# Mutational analysis of a minibinder against a DUF3168 domain-containing protein

Target, a DUF3168 domain-containing protein from Sanguibacter: MLAHIESIKAALVPLGWQVHYVNVPEPPTFPYVLLWSGTGDPGSEPPLCGPMDDLEAVVGVTVVAGSPEGVLMVQSAVRAVLSPGDARTRLTVAGRAASLKRTGGQTVQVDRDVKIPGTNTSPAFSVDLYDLHSTPAT

Starting binder, 68 residues: NSSPFAAFAEDMLDEYRRRGGDKRILRAMRQGLRSQKQVYRWLNGRNDSSPTFRRLEELEREVEELLA

Backbone model:
């Protein structure tokens, strides 16, 4: 799983925004992209279906920005890299036949319960869900 | 009146139930809730008694119980 997360991060690096897996720095730099998945953590369960080397997982992508427009811009760029047109798209992972497909998400929302420290601005964010499928290459 | 992240997590729990208990959804949510709870804690000045932070903790516990 870690190799898959590293490949997703590498694919997003050219966009120029901060990309995090699970841990976000304090303070974060806005905008940022946050990746999360139930696999690749220490103590994670093996894949639930198929042979032990097969992987089926959900990868979540959270975009956080100082405005809804910022979220839309970043989210659109991320979707174009990972799953253009919501099509199942190859993810380059050494020794694997891996792919991502965007399967859902929320519209942009503003979190009015908080303010970005030192501002009068509430953070905006969205969440997209991707289906990760990966099998050993033969 | 709830935080959009808490509302999204509730929608994901509803989806989990609708799909007949697909635990892949829960495993992803567990990590996502943990990550966003820490960010939210920073954003709200580490006020761990805020209603939104409490709701995120409740959702995290519910997900852990469903995975057990």
């Amino acid at each position: 799983m870690l190799a898959h997360i590293e490949s997703i991060k590498a694919a997003l690096v050219p966009l120029g925004w901060q990309v995090h897996y699970v841990n976000v720095p304090e303070p974060p730099t806005f905008p940022y992209v946050l990746l999360w998945s139930g696999t690749g953590d220490p103590g994670s369960e093996p894949p639930l279906c198929g042979p032990m080397d097969d992987l089926e997982a959900v990868v979540g992508v959270t975009v956080v920005a100082g405005s809804p427009e910022g979220v839309l811009m970043v989210q659109s760029a991320v979707r174009a890299v990972l799953s253009p047109g919501d099509a199942r798209t190859r993810l380059t992972v050494a020794g694997r036949a891996a792919s991502l497909k965007r399967t859902g998400g929320q519209t942009v929302q503003v979190d009015r319960d908080v303010k970005i420290p030192g501002t009068n601005t509430s953070p905006a964010f969205s969440v997209d869900l991707y289906d990760l499928h990966s099998t050993p290459a033969t | 009146n709830s935080s959009p992240f808490a509302a999204f997590a509730e929608d994901m729990l509803d989806e989990y139930r609708r799909r007949g208990g697909d635990k892949r959804i829960l495993r992803a949510m567990r990590q996502g809730l943990r990550s966003q709870k820490q960010v939210y804690r920073w954003l709200n000045g580490r006020n761990d008694s805020s209603p939104t932070f409490r709701r995120l903790e409740e959702l995290e516990r519910e997900v852990e119980e469903l995975l057990a």

The site is a surface of β-strands bordered by loops. Binder helix 1 lies against the hydrophobic target residues F125, V127 and L129. Binder helix 2 runs from the acidic target residue E56, past target W36, to two target loops, one spanning V22 to F30 and the other carrying V114 to P117.

Every structure and effect described here comes from computational prediction, not measurement. Each variant is made from, and compared with, the best design so far, called the reference. Its mutations are carried forward only if it improves on that reference. Residues belong to the binder unless marked as the target's.

## 1. S3→D

S3, in the loop before helix 1, forms a hydrogen bond with target D111. With S3→D, the binder is predicted to hold the target more loosely. The variant cannot be placed reliably, but a carboxylate here would plausibly repel the aspartate to which serine was bonded.

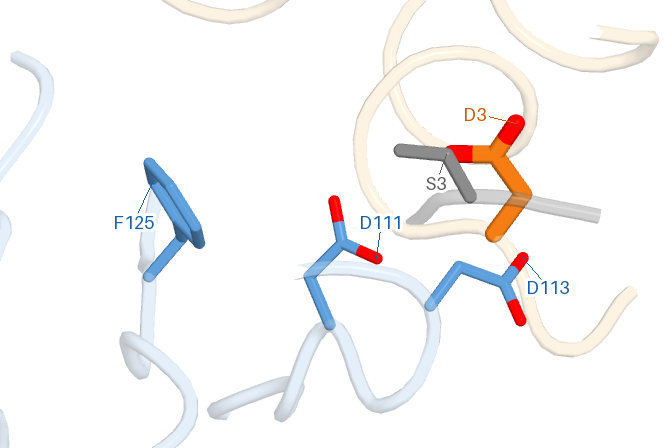
S3→D near target D111, D113 and F125, with the old side chain in gray, the new one in orange and target residues in blue. The close-ups each come from a single predicted structure, whose polar contacts are dashed; the text follows the consensus of the predictions, so the two can differ.

## 2. P4→D, F5→D and Q38→L

In helix 1, P4 rests against target Q109, D111 and F125, and F5 against target F125. Q38, in helix 2, has no consistent partner. Carrying P4→D, F5→D and Q38→L, the binder is expected to bind far worse than the reference. No dependable binding mode emerges. Two acids probably suit this aromatic and acidic patch poorly, although the three effects cannot be separated.

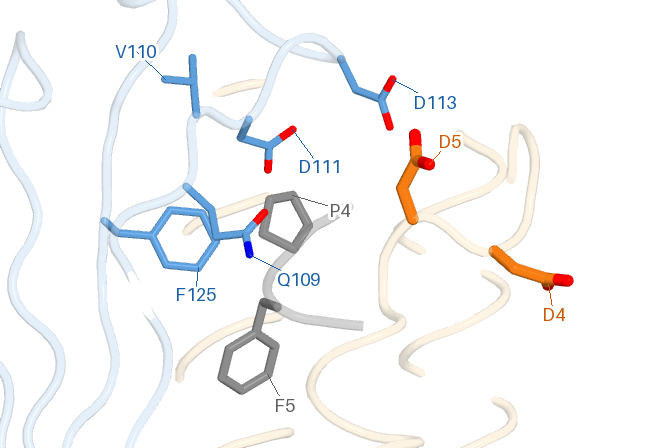
P4→D and F5→D, superimposed on the reference pose, near target Q109, D111 and F125.

## 3. P4→K, K23→M and R34→K

P4 contacts target Q109, D111 and F125. In helix 2, K23 makes no lasting contact and R34 forms a salt bridge with target D41. For the variant combining P4→K, K23→M and R34→K, predicted binding is about unchanged. K4 keeps the proline's partners and adds target V110, while the salt bridge disappears and F8 leaves target Q106. Neither P4 nor R34 appears essential, though gains and losses may cancel.

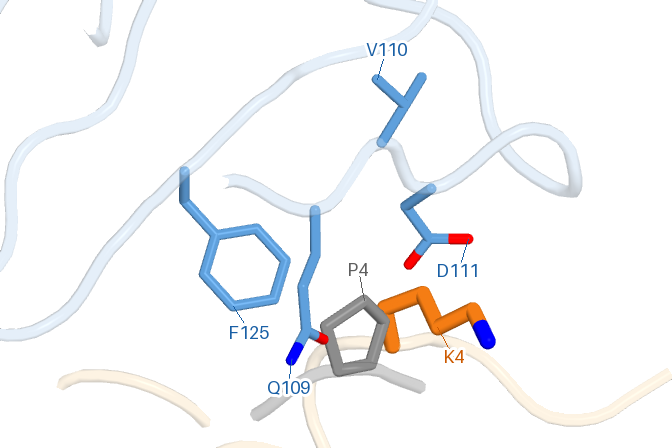
P4→K beside target Q109, V110, D111 and F125.

## 4. A7→M

A7, in helix 1, does not steadily engage the target. When A7→M is introduced into the reference, computed binding is left essentially unchanged. M7 only grazes target Q106 and Q109; P4 gains target V110 and F8 loses target Q106. A hydrophobic side chain at this polar margin probably buries too little surface to matter.

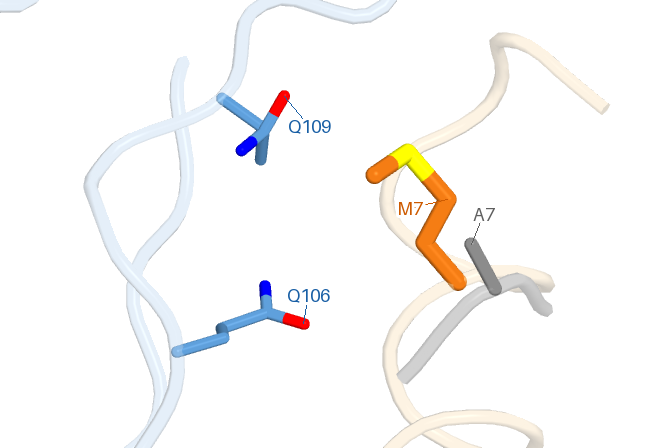
A7→M with target Q106 and Q109.

## 5. F5→L

F5 sits against target F125. With F5→L, the binder is predicted to hold the target far more loosely. Its placement becomes uncertain. Leucine is still hydrophobic but is smaller and branched, which suggests that the position needs the reach or flat face of an aromatic ring. Loss of that ring may also have contributed in variant 2.

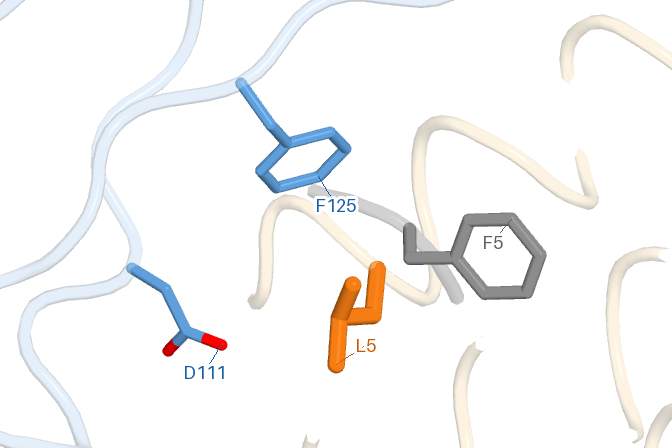
F5→L near target D111 and F125.

## 6. S3→T

S3→T adds a methyl group to the side chain that bonds to target D111. Carrying this mutation, the binder is expected to bind worse than the reference. No trustworthy arrangement of the complex results. A hydroxyl alone seems insufficient, perhaps because threonine's branching alters its orientation or the shape of the loop.

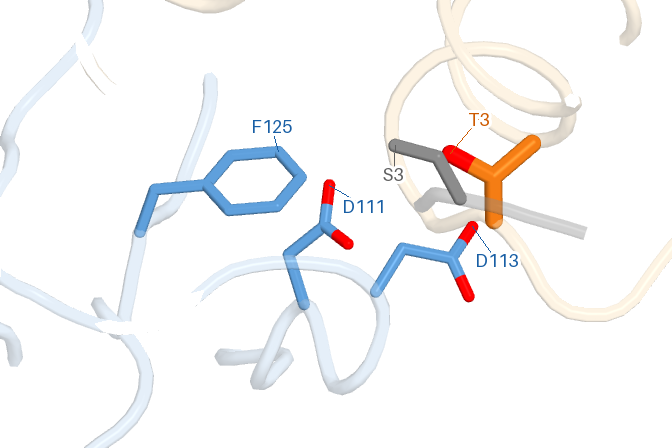
S3→T near target D111, D113 and F125.

## 7. A28→D, Q31→W and Y40→W

In helix 2, A28 nestles against target W36, S37 and V58. Q31 contacts target V22 and W36 and hydrogen-bonds to target Y21 and the backbone of target S37, while Y40 touches target V114. For the variant with A28→D, Q31→W and Y40→W, predicted binding deteriorates sharply. The complex is too uncertain to yield contacts. A buried charge at 28 and a bulky ring in place of the amide at 31 are plausible causes, but neither is isolated.

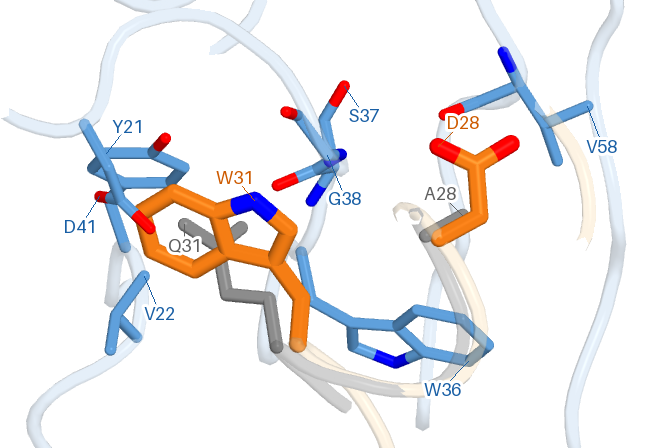
Q31→W and A28→D, superimposed on the reference pose, with target Y21, V22, W36, S37 and V58.

## 8. V39→N

V39, in helix 2, meets target V24. When V39→N is introduced, modelled binding is weakened. The binder has no well-defined position. An amide facing valine would probably give up hydrogen bonds to water without finding replacements.

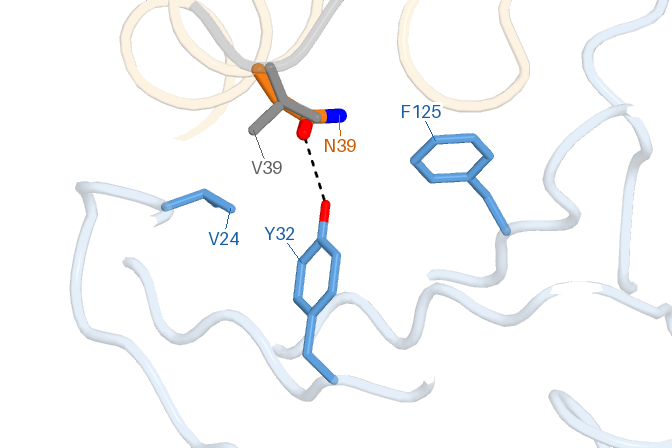
V39→N with target V24, Y32 and F125.

## 9. S3→A

S3→A removes the hydroxyl from the residue bonded to target D111. With this mutation, the binder is predicted to attach more loosely. No reliable complex is obtained. Since aspartate, threonine and alanine all fall short, this reference seems to favor a small, unbranched hydroxyl side chain here.

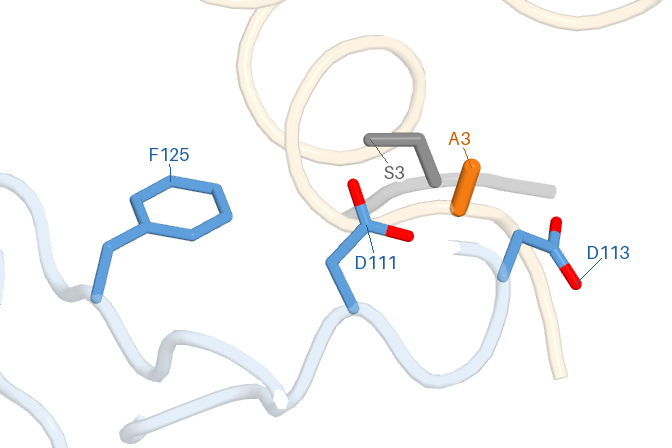
S3→A near target D111, D113 and F125.

## 10. R24→Y

R24, early in helix 2, lies against target E56 and forms a salt bridge with it. Carrying R24→Y, the binder is expected to bind worse than the reference. The new contacts cannot be established, but a neutral ring cannot preserve the charge pair, whose loss is the likely cost.

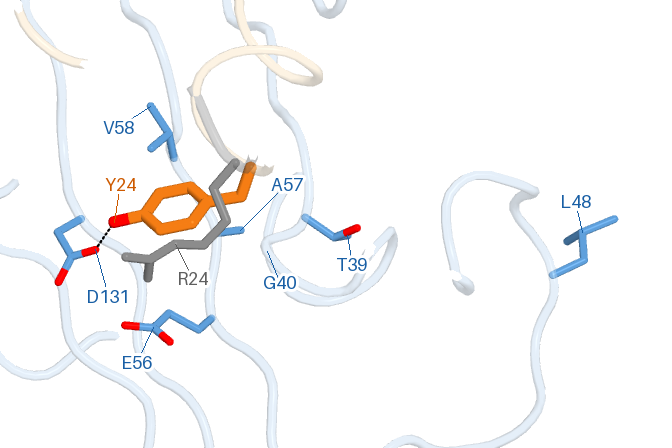
R24→Y near target E56, A57, V58 and D131.

## 11. L43→F

L43, late in helix 2, contacts target V114, I116 and P123. For the L43→F variant, predicted binding improves greatly, and it replaces the starting design as the reference.

F43 keeps all three partners and also reaches target F30. Elsewhere, Q38 gains hydrogen bonds to target E26 and the backbone of target V24, M12 meets target W36, and F8 loses target Q106. The larger ring probably fills the hydrophobic space between the two target loops more completely, which may also seat the neighboring helical turns better.

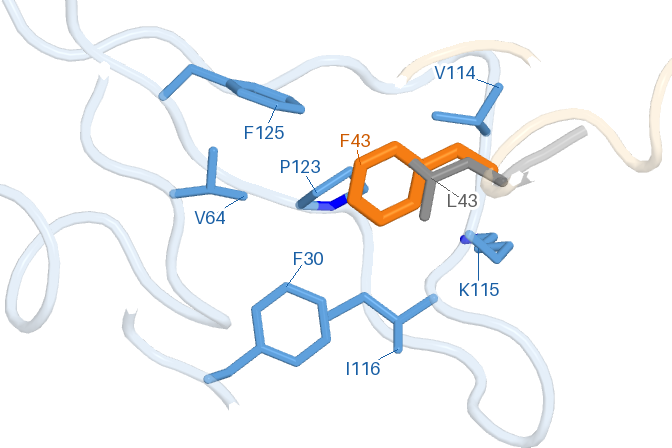
L43→F among target F30, V114, I116 and P123.

## 12. S35→F

S35, midway along helix 2, touches target V22 and hydrogen-bonds to its backbone. When S35→F is introduced into the reference, computed binding is severely weakened. No credible placement remains. Serine approaches the target's main chain closely, so a phenyl ring probably crowds the interface as well as removing the bond.

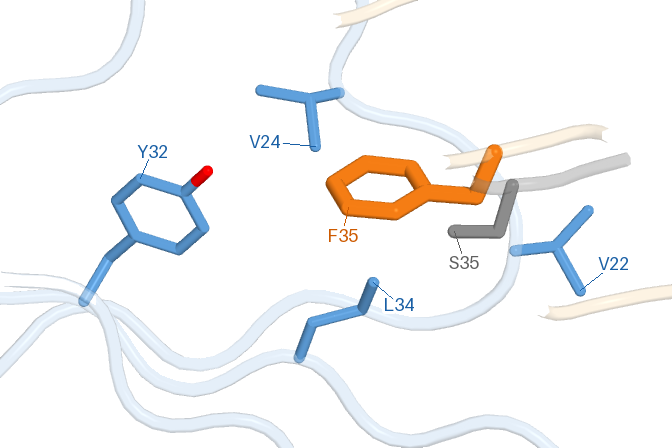
S35→F with target V22, V24, Y32 and L34.

## 13. S35→A

S35→A trims the same serine, which bonds to the backbone of target V22. With this mutation, the binder is predicted to hold the target more loosely. A35 still touches target V22, but the hydrogen bond is gone. Helix 1 contacts also shift, with F5 replacing F8 and M12 against target W36. Both substitutions at 35 point to a useful hydroxyl, and bulk may explain phenylalanine's larger penalty.

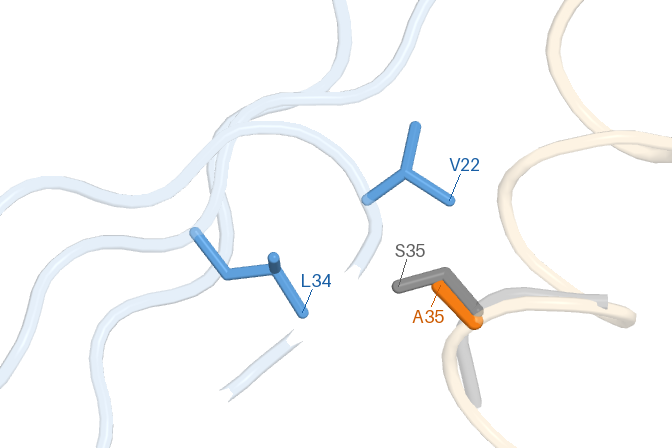
S35→A beside target V22 and L34.

## 14. I25→E, Q38→S and F43→L

In helix 2, I25 only brushes target V58, Q38 hydrogen-bonds to target V24 and E26, and F43 contacts target F30, V114, I116 and P123. Carrying I25→E, Q38→S and F43→L, the binder is expected to bind worse than the reference.

E25 remains marginal, S38 loses both bonds and L43 retains only target V114. P4 gains a backbone hydrogen bond to target Q106 and F5 gains target W36 and V127, while S3 releases target D111 and both F8 and M12 leave target W36. Variant 11 suggests that reverting F43 contributes to the decline, but the share of each mutation is unknown.

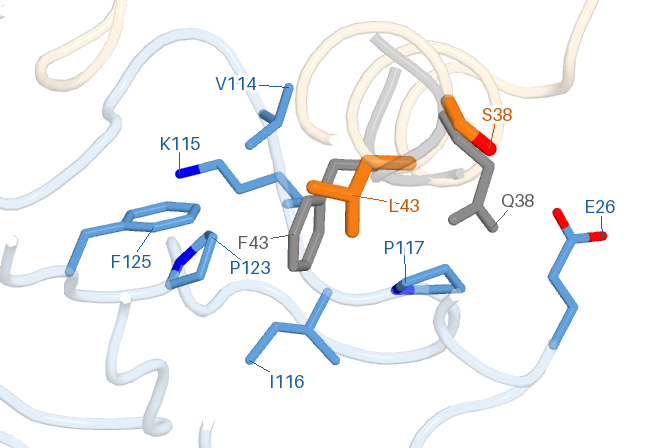
F43→L and Q38→S with target E26, V114, I116 and P123.

## 15. I25→T

I25 makes only glancing contact with target V58. For the I25→T variant, predicted binding improves, and the mutation joins F43 in the reference.

T25 is just as peripheral. The contacts of S3, P4, F5, F8 and M12 rearrange as they do in variant 14. Because that shift accompanies both a loss and a gain, the contacts do not explain the improvement.

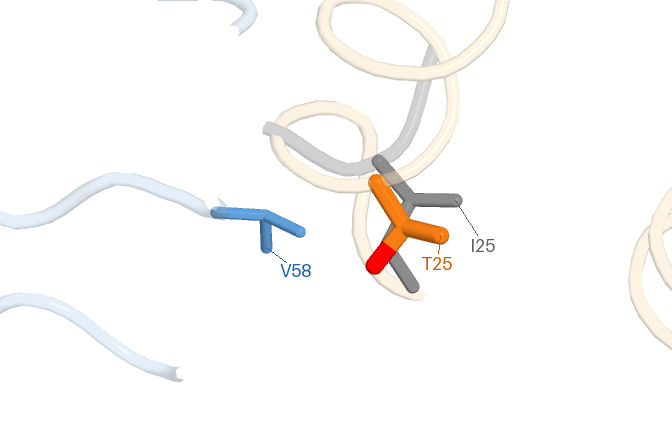
I25→T beside target V58.

## 16. Q36→H, R46→H and T52→S

Q36, in helix 2, has no stable partner. R46, in the following loop, forms a salt bridge with target E26, and T52, in helix 3, skims target D113. When Q36→H, R46→H and T52→S are introduced, modelled binding is improved, and all three are carried forward.

H36 lies against target W36 and T62 and hydrogen-bonds to the latter. H46 holds target E26 through a hydrogen bond, while S52 has no persistent contact. Y40 gains target D111 and F125, and M29 loses target W36. H36 is a plausible source of the gain, since its ring suits both an aromatic and a hydroxyl neighbor, but no variant tests it alone.

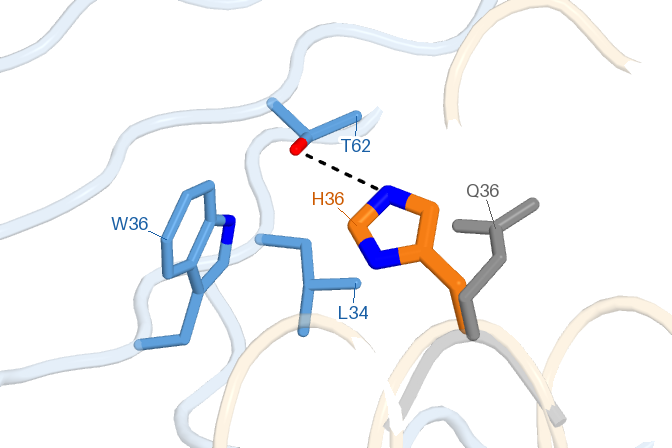
Q36→H with target L34, W36 and T62.

## 17. R24→E

R24→E reverses the charge of the residue paired with target E56. With this mutation, the binder is predicted to bind less tightly. E24 instead contacts target G38 and A57 and hydrogen-bonds to target T39 and G40. A28 loses target W36, and Y40 loses a hydrogen bond to target D111. Taken with R24→Y, this suggests that the salt bridge is worth more than the polar contacts replacing it.

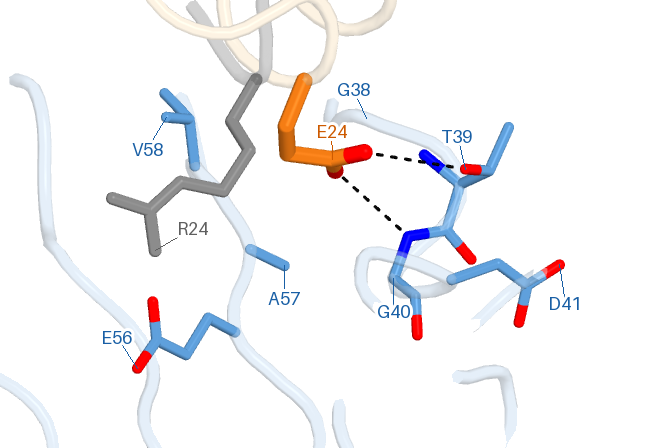
R24→E near target G38, T39, G40, E56 and A57.

## 18. R30→K

R30, in helix 2, makes no sustained contact with the target. Carrying R30→K, the binder is expected to bind like the reference, and the mutation is not retained. K30 just reaches target D41, and a few contacts shift elsewhere. Keeping the charge at a peripheral position probably disturbs little.

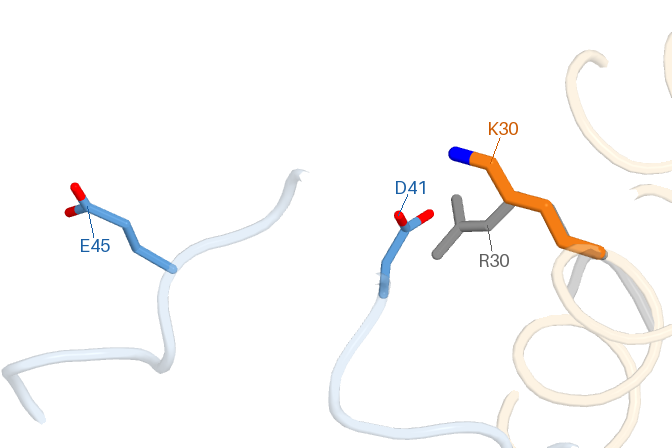
R30→K with target D41 and E45.

## 19. W42→L

W42, in helix 2, spans target E26, P27, P28 and F30 in one loop and target I116 and P117 in the other. For the W42→L variant, predicted binding deteriorates. L42 reaches only target V24, E26 and P28, although F43 picks up target P117. Leucine appears too small to bridge the loops, and it lacks the broad indole face that suits proline rings.

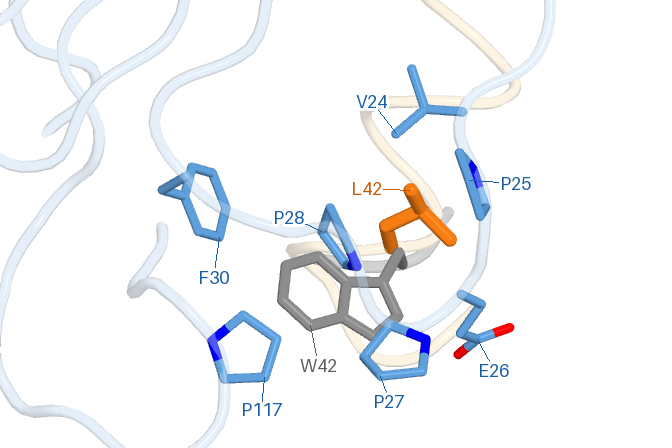
W42→L among target V24, E26, P27, P28, F30 and P117.

## The best design

Variant 16 is the best design overall. It carries I25→T, Q36→H, L43→F, R46→H and T52→S, and is predicted to bind far better than the starting design, with a confidently modelled interface.

Final sequence: NSSPFAAFAEDMLDEYRRRGGDKRTLRAMRQGLRSHKQVYRWFNGHNDSSPSFRRLEELEREVEELLA

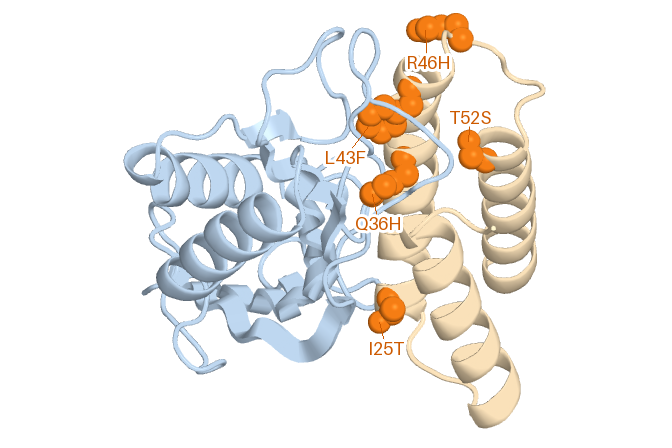
The whole final complex, with the target in pale blue, the binder in pale orange and side chains that differ from the start as orange spheres.

## What the target favors in a binder

The predictions favor aromatic side chains at two hydrophobic regions. F5 covers the target strands together with F8 and M12, while W42 and F43 span the target loops bearing F30 and I116. Leucine is inferior at positions 5, 42 and 43, so hydrophobicity alone seems insufficient.

Along helix 2, they favor a positive charge at 24 opposite target E56, a small hydrogen-bonding serine at 35 against the backbone of target V22, and a nonpolar residue at 39 against target V24. Threonine is preferred to isoleucine at 25 for unclear reasons, and histidine at 36 is supported only as part of a combination. Serine is the best residue tried at 3 in the starting design, although its bond to target D111 is absent from the final complex.

The predictions argue against shrinking the aromatic anchors, adding bulk or removing the hydroxyl at 35, placing a polar amide at 39, and neutralizing or reversing the charge at 24. Acids at 4, 5 and 28 and a large ring at 31 are also suspect, though tested only alongside other mutations. Peripheral positions 7, 23, 30 and 34 appear to tolerate the substitutions tried, with no predicted gain in binding.